# Substitutions in a minibinder against a Cupriavidus XpsR family regulator

The binder covers a surface of helices, loops and a short stretch of strand on an XpsR family transcriptional regulator from Cupriavidus. Along this surface, aromatic side chains, leucines and prolines lie among several arginines.

Target sequence: MERWQSHQKIARIMSAARAQVFKTAVGEQDWKHYFDHHLYAPHGAEFKLSLFPLPARLVNQTAWSKAFRGQPELLPRQRYLDLCRGGRRFAFIDAIRRRWKPKVVICLGERHTDDFVQAFDLANARATDHVLQPADQPKSLRVLERDGTTWLICPALAGPAGLMSDVLLDAMGQYLTRWLRPDDFRGHSADAEEPIARRPCVMASVDR

Starting minibinder, 65 residues: MSDFDKLSEKQQQAVDMILDQGHASNTKKKLKELIEKVKEAIKKEKNEPLKNVLKKVLKLFEEEL

Here is the predicted structure of the unmutated complex.
């Protein structure tokens, strides 16, 4: 259920950002309502993608080999990872970013920094650090900028090194308001019928 | 040569977009709706390699319910 829980945390981040740009209180109703009605909506503020699109539940090598029997381009799992990195998946992700020019891309999991840098061609991007310190346990973000887009490489949504608390999730959402404005949450034209519609915010993850 | 390798670049990107919609299906209701759309796409699809790839994607989504 970690996959479903990560969506709830993303909704918490986005609802905190929404509450701040509209100057409303951050409440339990806000993030649960966001999760049920706004998260990933066709003309909403954010979308989610993965650098490795096949399901994370298959990360066990036995489960992977069983699921992809007869598909030698995916066996063993390392070969699948190499195919994604070697061009097609990462090239597609970079093409989407260049076409739709989001304001901010949130890269979930600092331990995967090298993959994010490769996927978004950020080796020469200007990089700085930002610290989220809403409580005693601070968390660091790597901030990279290129071509009018900002990438935030942040801790994972789970685990002891991750964004463990509601206070940290709220702080992350408040930080996003450096780039997000009220209009980013109001939706736009209904003619954006692509599966990945133009969005001001993109959540990028690695599913192992 | 696998069915995926037989797809054009545009067809491969369409499969990737469908997989991304699966990752963005944050509720079972949304995943069930996506499953129905994939089933309809399979029914209409005439390109046999793409049809076969979509059937595998469908199985992956159904296993997540």
């Amino acid at each position: 259920m970690e996959r479903w829980q990560s969506h709830q945390k993303i909704a918490r981040i986005m609802s905190a950002a929404r509450a701040q740009v509209f100057k409303t209180a951050v409440g339990e109703q806000d993030w649960k309502h966001y999760f049920d009605h706004h998260l990933y909506a066709p003309h909403g503020a954010e979308f989610k993608l993965s650098l490795f699109p096949l399901p994370a539940r298959l990360v066990n090598q036995t489960a992977w080999s069983k699921a992809f029997r007869g598909q030698p381009e995916l066996l063993p799992r390392q070969r699948y990872l190499d195919l994604c990195r070697g061009g097609r998946r990462f090239a597609f992700i970079d093409a989407i970013r260049r076409r739709w020019k989001p304001k901010v891309v949130i890269c979930l999991g600092e331990r995967h920094t090298d993959d994010f840098v490769q996927a978004f061609d950020l080796a020469n991007a200007r990089a700085t650090d930002h610290v989220l310190q809403p409580a005693d346990q601070p968390k660091s973000l790597r901030v990279l900028e290129r071509d009018g887009t900002t990438w935030l490489i942040c801790p994972a949504l789970a685990g002891p090194a991750g964004l463990m608390s509601d206070v940290l999730l709220d702080a992350m959402g408040q930080y996003l308001t450096r780039w997000l404005r009220p209009d980013d949450f109001r939706g736009h034209s209904a003619d954006a019928e692509e599966p990945i519609a133009r969005r001001p915010c993109v959540m990028a993850s690695v599913d192992r | 040569m696998s069915d995926f390798d037989k797809l054009s670049e545009k067809q491969q990107q369409a499969v990737d977009m469908i997989l991304d919609q699966g990752h963005a299906s944050n509720t079972k209701k949304k995943l069930k709706e996506l499953i129905e759309k994939v089933k309809e796409a399979i029914k209409k699809e005439k390109n046999e390699p793409l049809k076969n790839v979509l059937k595998k994607v469908l199985k992956l989504f159904e296993e997540e319910l």

Binder helix 1 runs from target R88, R89 and F92 past P53 and L54. The following binder loop lies against target F35, L39 and Y40, and helix 3 meets target P55 and R57. All structures here, and all verdicts of better, worse or unchanged binding, are computed rather than measured. Each design is compared with the baseline, the best design so far.

## E63R/E64R

E63R/E64R ranks far lower than the starting design. In helix 3 of the baseline, E63 forms a salt bridge with target R57, and E64 with target R3 and R57. The variant cannot be placed reliably on the target. Reversing both charges probably turns attraction into repulsion.

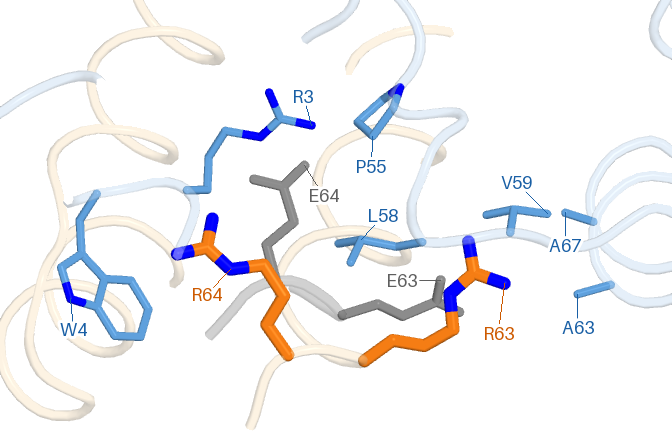
Binder E63R/E64R, with old side chains in gray, new ones in orange, and target residues including R3, W4 and P55 in blue. Here and below, any dashes link polar atoms that lie close in one sampled model; only those that persist from model to model count as bonds in the text.

## S2N/D20Y

S2N/D20Y is predicted to impair binding severely. Binder S2, in the N-terminal loop, hydrogen bonds to target E73, while D20 in helix 1 pairs with target R89. No dependable complex emerges for the variant. Trading a salt bridge for a bulky neutral ring is a plausible cause, although the substitutions are not separated here.

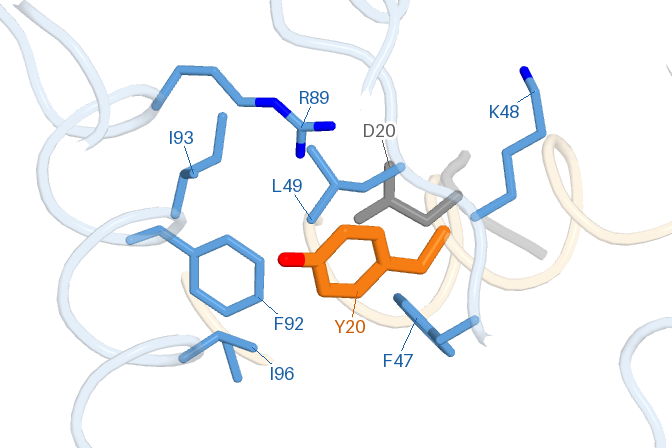
Binder D20Y with target F47, L49, R89 and F92.

## G22R/N26V

With G22R/N26V, the design is much less likely to bind, by the model. The backbone of binder G22, late in helix 1, hydrogen bonds to target R3. Binder loop residue N26 nestles among target H7, F35, L39 and Y40 and hydrogen bonds to the F35 backbone. The variant's placement is uncertain. Valine has no side-chain hydrogen bonding group, and arginine may crowd or repel target R3, so either could be responsible.

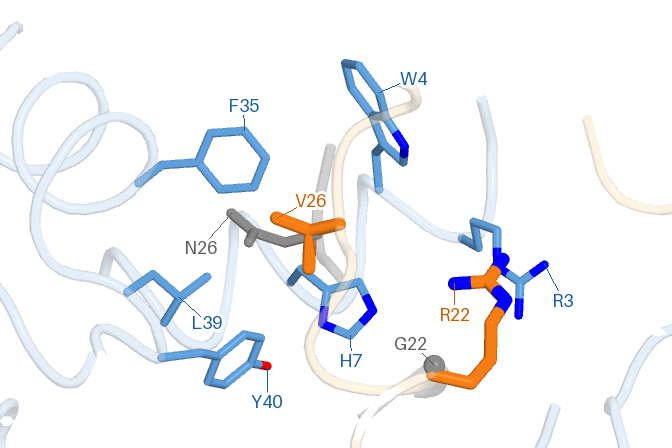
Binder G22R/N26V with target R3, H7, F35, L39 and Y40.

## F4K/T27L

F4K/T27L underperforms badly in silico. Both positions are in binder loops, with F4 resting against target R88 and T27 against target F35. The model finds no convincing arrangement for the variant. Lysine may be unwelcome beside an arginine, and leucine may not fit the space threonine occupies.

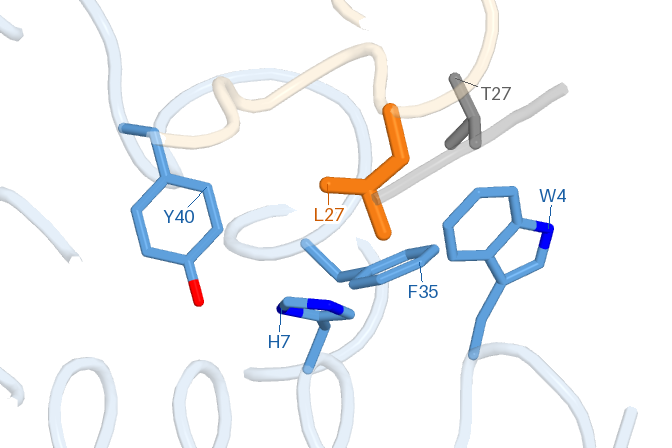
Binder T27L with target W4, H7, F35 and Y40.

## Q13R

Q13R alone ranks far lower than the baseline. Binder Q13, in helix 1, lies against target F92, and with arginine there the binder has no well-defined position on the target. Target R88 and R89 are on the same helix as F92, which suggests that added positive charge is repelled here.

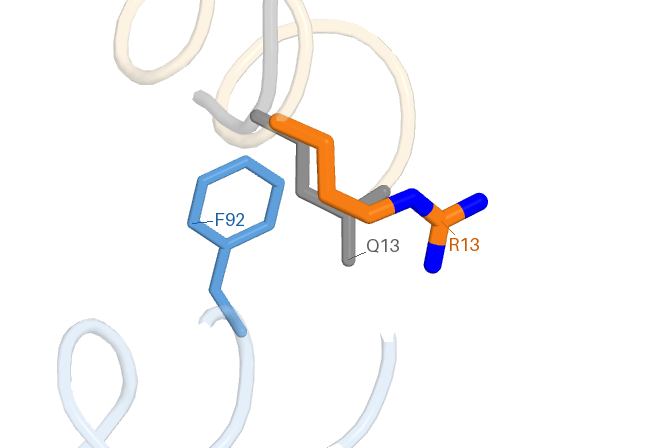
Binder Q13R beside target F92.

## L60N

L60N is predicted to impair binding. In helix 3, binder L60 sits against target P55, and its backbone hydrogen bonds to target R57. N60 only grazes target L54, R57 and F68, and a new contact between binder M17 and target I196 does not compensate. A polar amide seems a poor match for this largely nonpolar patch. The starting design remains the baseline.

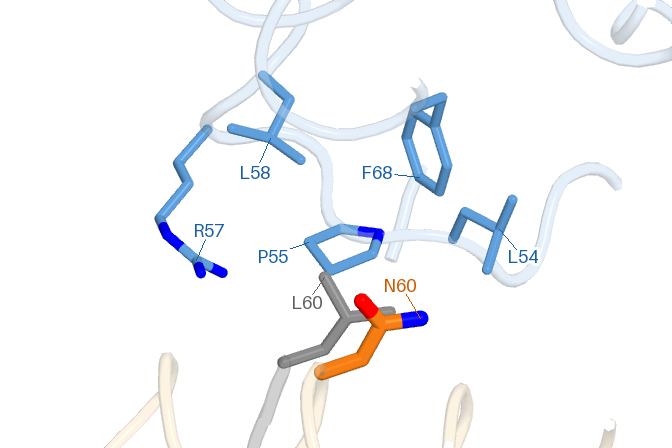
Binder L60N with target L54, P55, R57 and F68.

## M17K/H23G

The model rates M17K/H23G much less likely to bind. In helix 1 of the baseline, M17 touches target F92 and H23 touches target S50. The variant yields no trustworthy complex. Lysine brings positive charge toward the arginine-bearing target helix, while glycine removes a side chain and may loosen the binder helix. Their effects cannot be told apart.

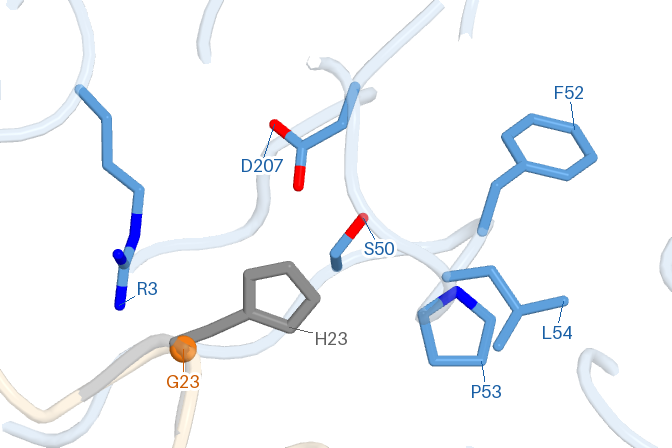
Binder H23G, with the variant laid onto the baseline's pose, near target R3, S50, P53 and L54.

## Q13D/K56T

Q13D/K56T ranks higher and becomes the baseline. Binder D13 keeps the contact with target F92. In helix 3, K56 only brushes target Q71, whereas T56 settles against target F68. Binder L60 also reaches target F68, and binder M17 and Q21 meet target I196, while binder F4 leaves target R88.

An acid at position 13 plausibly suits the nearby target arginines, consistent with the Q13R result. Better packing around target F68 could matter just as much.

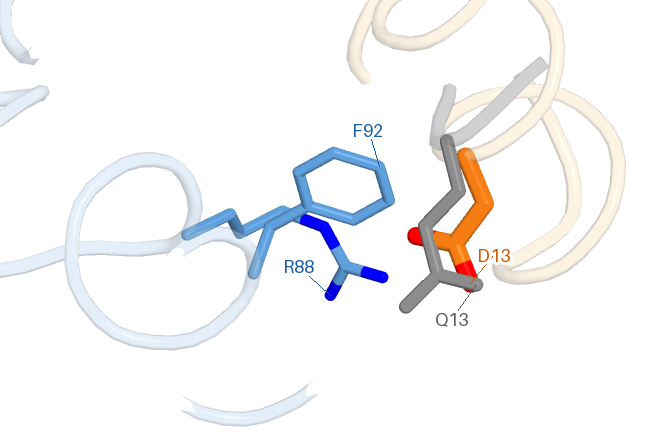
Binder Q13D with target R88 and F92.

## D13E/A24Q

D13E/A24Q ranks about level with the baseline and is not kept. Binder E13 touches target F92 as D13 does. At the end of helix 1, Q24 retains alanine's contacts with target Y40 and F47, adding contact with K48 and a hydrogen bond to its backbone. Elsewhere, binder F4 regains target R88, binder D20 shifts from target L49 to F47, and binder Q21 loses target I196. The gains and losses may cancel.

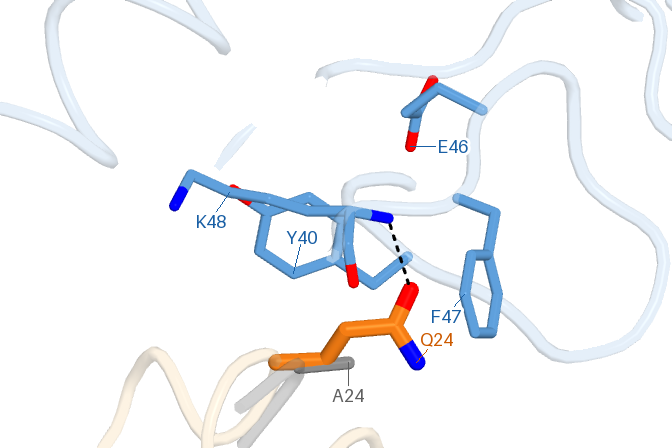
Binder A24Q with target Y40, F47 and K48.

## S2H/E64Q

S2H/E64Q leaves predicted binding essentially unchanged, so the baseline stands. Binder H2 loses serine's hydrogen bond to target E73 and hardly reaches that residue. Binder Q64 lies against target R57, giving up the salt bridge that E64 makes with target R3. Neither lost interaction appears essential in this background.

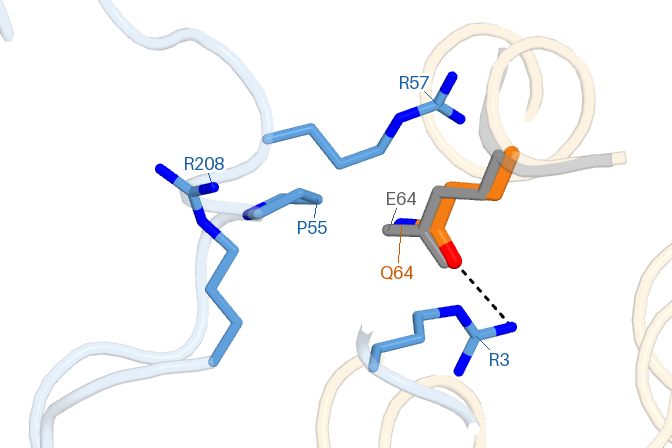
Binder E64Q with target R3, P55, R57 and R208.

## T56L/E64D

T56L/E64D outperforms the baseline in silico, and both substitutions carry forward. Binder L56 keeps threonine's contact with target F68 and extends to Q71. The shorter acid at binder position 64 exchanges target R3 for salt bridges with R57 and R208, while binder H23 loses contact with target S50. The gain may come from leucine's larger nonpolar surface, the repositioned charge, or both.

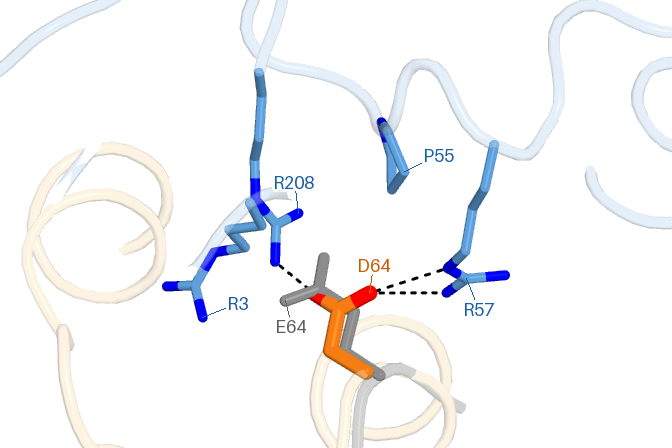
Binder E64D with target R3, P55, R57 and R208.

## K30W/E63Q

K30W/E63Q ranks far lower and is dropped. Binder K30, in helix 2, hydrogen bonds to the backbone of target L39, but W30 finds no lasting partner. Binder Q63 keeps a hydrogen bond to target R57 in place of the E63 salt bridge. Either the lost backbone bond or the lost charge pairing could account for the fall.

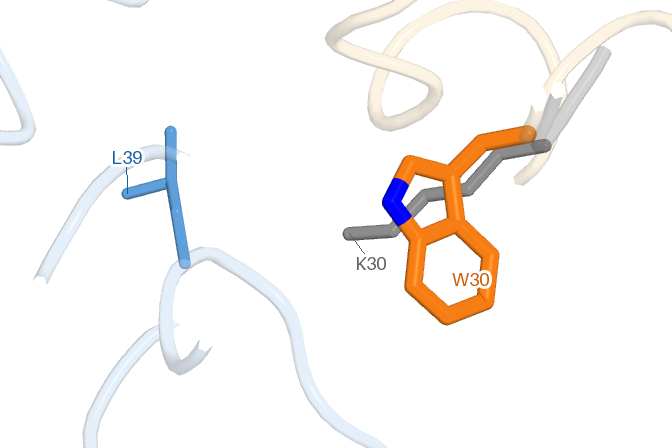
Binder K30W near target L39.

## S2N/K30R

By the model, S2N/K30R is about as likely to bind as the baseline, which stays. Binder N2 preserves the hydrogen bond to target E73. Binder R30 still bonds to the backbone of target L39 and adds that of D36, so either long, basic donor seems to serve. Tolerance of S2N here points to D20Y as the likelier problem in S2N/D20Y.

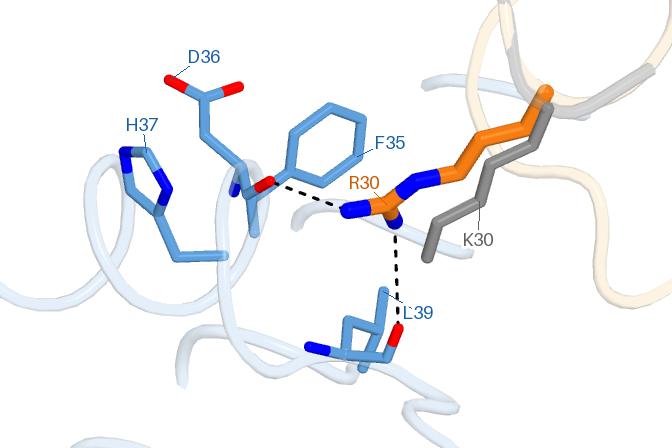
Binder K30R with target F35, D36, H37 and L39.

## A14K

A14K makes little difference to the ranking and is not retained. Neither alanine nor lysine at this helix 1 position holds a contact with the target, which may be why positive charge is tolerated here but not at binder position 13. Binder H23 moves from target K48 to P53 without evident benefit.

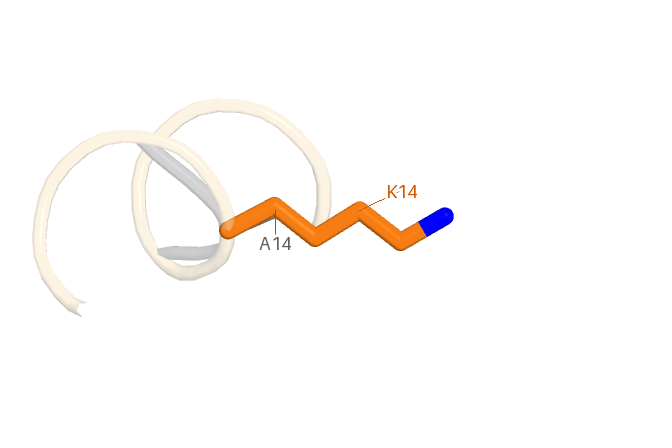
Binder A14K, with no target residue close enough to be drawn.

## D64W

D64W underperforms in silico, leaving the baseline in place. Binder W64 leans on target R3, and the aspartate's salt bridges with target R57 and R208 disappear. Binder H23 again shifts from target K48 to P53. Since neutral glutamine is tolerated in S2H/E64Q, tryptophan's bulk may contribute alongside the loss of charge.

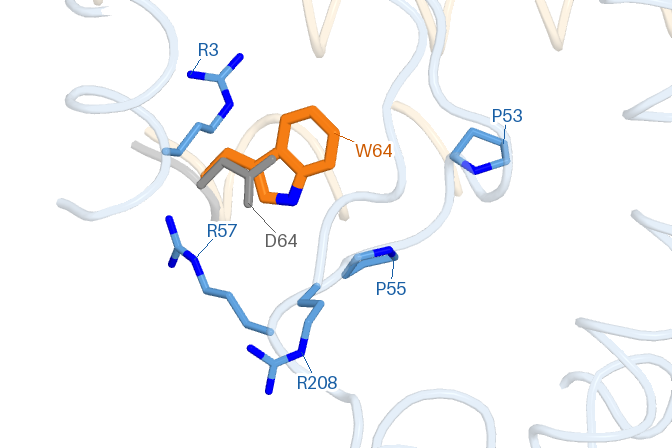
Binder D64W with target R3, P55, R57 and R208.

## D16F

D16F is predicted to improve binding and gives the new baseline. Binder D16, in helix 1, forms a salt bridge with target R89 and touches F92. F16 gives up that bridge and fits among target P53, R88, R89 and F92. The backbone of binder E9 gains a hydrogen bond to target R88, and binder H23 returns to target S50.

Proline, phenylalanine and the hydrocarbon stems of arginines can all cradle an aromatic ring. That packing probably outweighs the lost charge pair, especially as binder D20 still pairs with target R89.

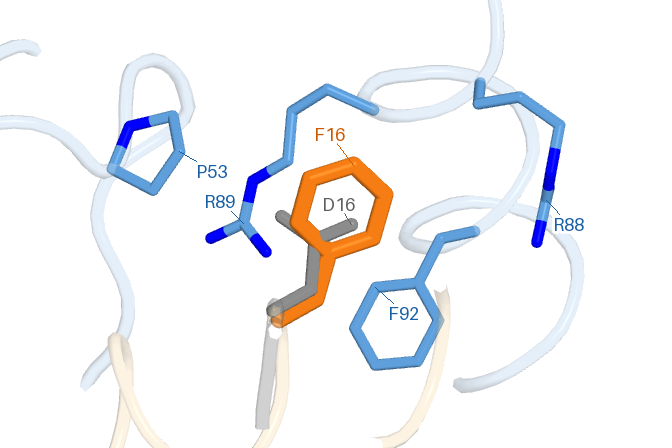
Binder D16F with target P53, R88, R89 and F92.

## Q21F/H23A

Q21F/H23A performs on a par with the baseline in silico and is set aside. In helix 1, binder Q21 only skims target P195, whereas F21 lies against target F47. Binder A23 trades histidine's contact with target S50 for one with R208, and its backbone hydrogen bonds to target H7. Binder K28 and F61 reach target W4 and R208, respectively, but binder F16 loses target P53. The contacts alone do not explain why these changes balance.

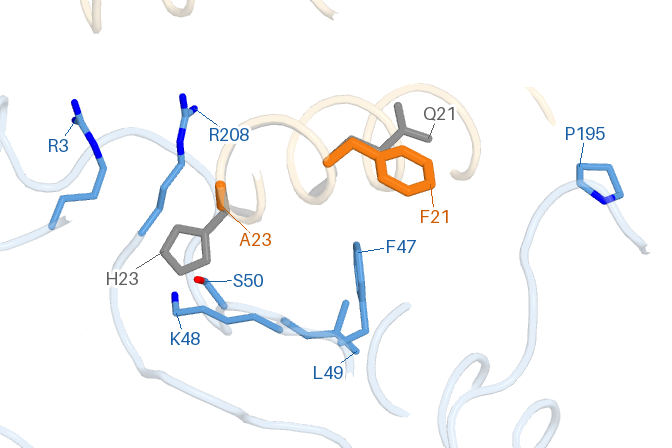
Binder Q21F/H23A with target F47, S50, P195 and R208.

## K28V

With K28V, the ranking holds about steady and the baseline is retained. In helix 2, binder K28 makes only glancing contact with target W4, while V28 sits against it. This closer nonpolar contact apparently adds little.

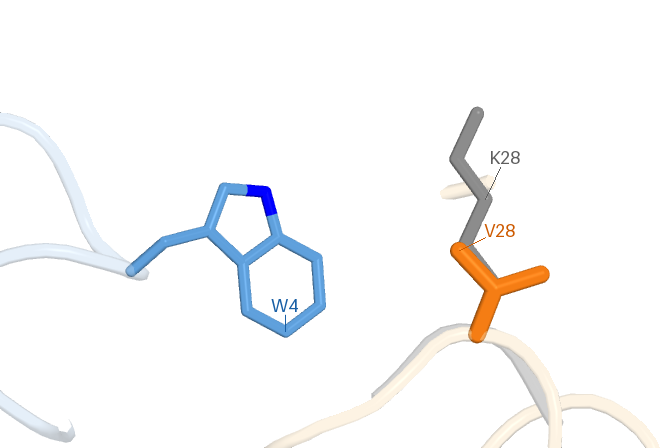
Binder K28V beside target W4.

## The best design: Q13D/D16F/K56L/E64D

The best design accumulates Q13D/K56T, T56L/E64D and D16F. It ranks far higher than the start, and its interface is predicted with confidence.

Final sequence: MSDFDKLSEKQQDAVFMILDQGHASNTKKKLKELIEKVKEAIKKEKNEPLKNVLKLVLKLFEEDL

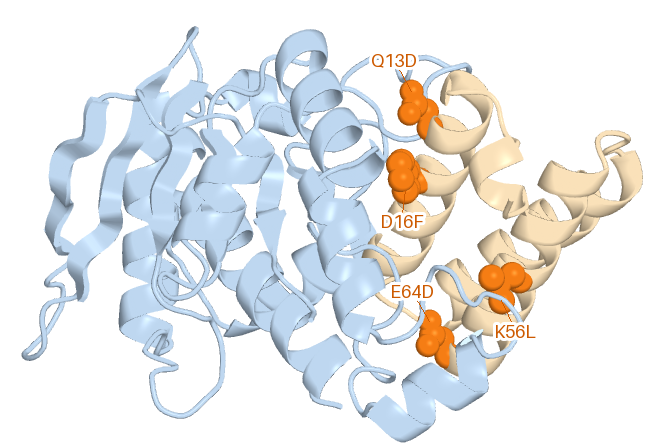
The whole final complex, with the target in pale blue, the binder in pale orange, and side chains that differ from the start as orange spheres.

## What this target wants from a binder

Along binder helix 1, the predictions favor nonpolar packing flanked by acids. Binder F16 and M17 cover target F92, and binder L19 meets target P53 and L54. In the final complex, binder D13 and D20 form salt bridges with target R88 and R89, respectively. Glutamate also appears acceptable at position 13. Of the retained substitutions, only D16F shows its predicted benefit in isolation.

In binder helix 3, the favored arrangement has leucines at 56 and 60 against the target patch around F68 and P55, with E63 and D64 facing target R57. Between these helices, binder N26 and T27 lie against target F35, and lysine or arginine at binder position 30 bonds to the target L39 backbone. Apart from L60 and D64, the evidence for these positions comes from paired substitutions.

The predictions disfavor arginine at binder position 13, asparagine at 60 and tryptophan at 64. Paired designs also caution against removing the acids at 20 and 63, or adding positive charge close to the target's arginines. Binder positions 2, 14, 21, 24 and 28 accept the replacements tried without predicted gain, so an extra contact does not by itself make a better design.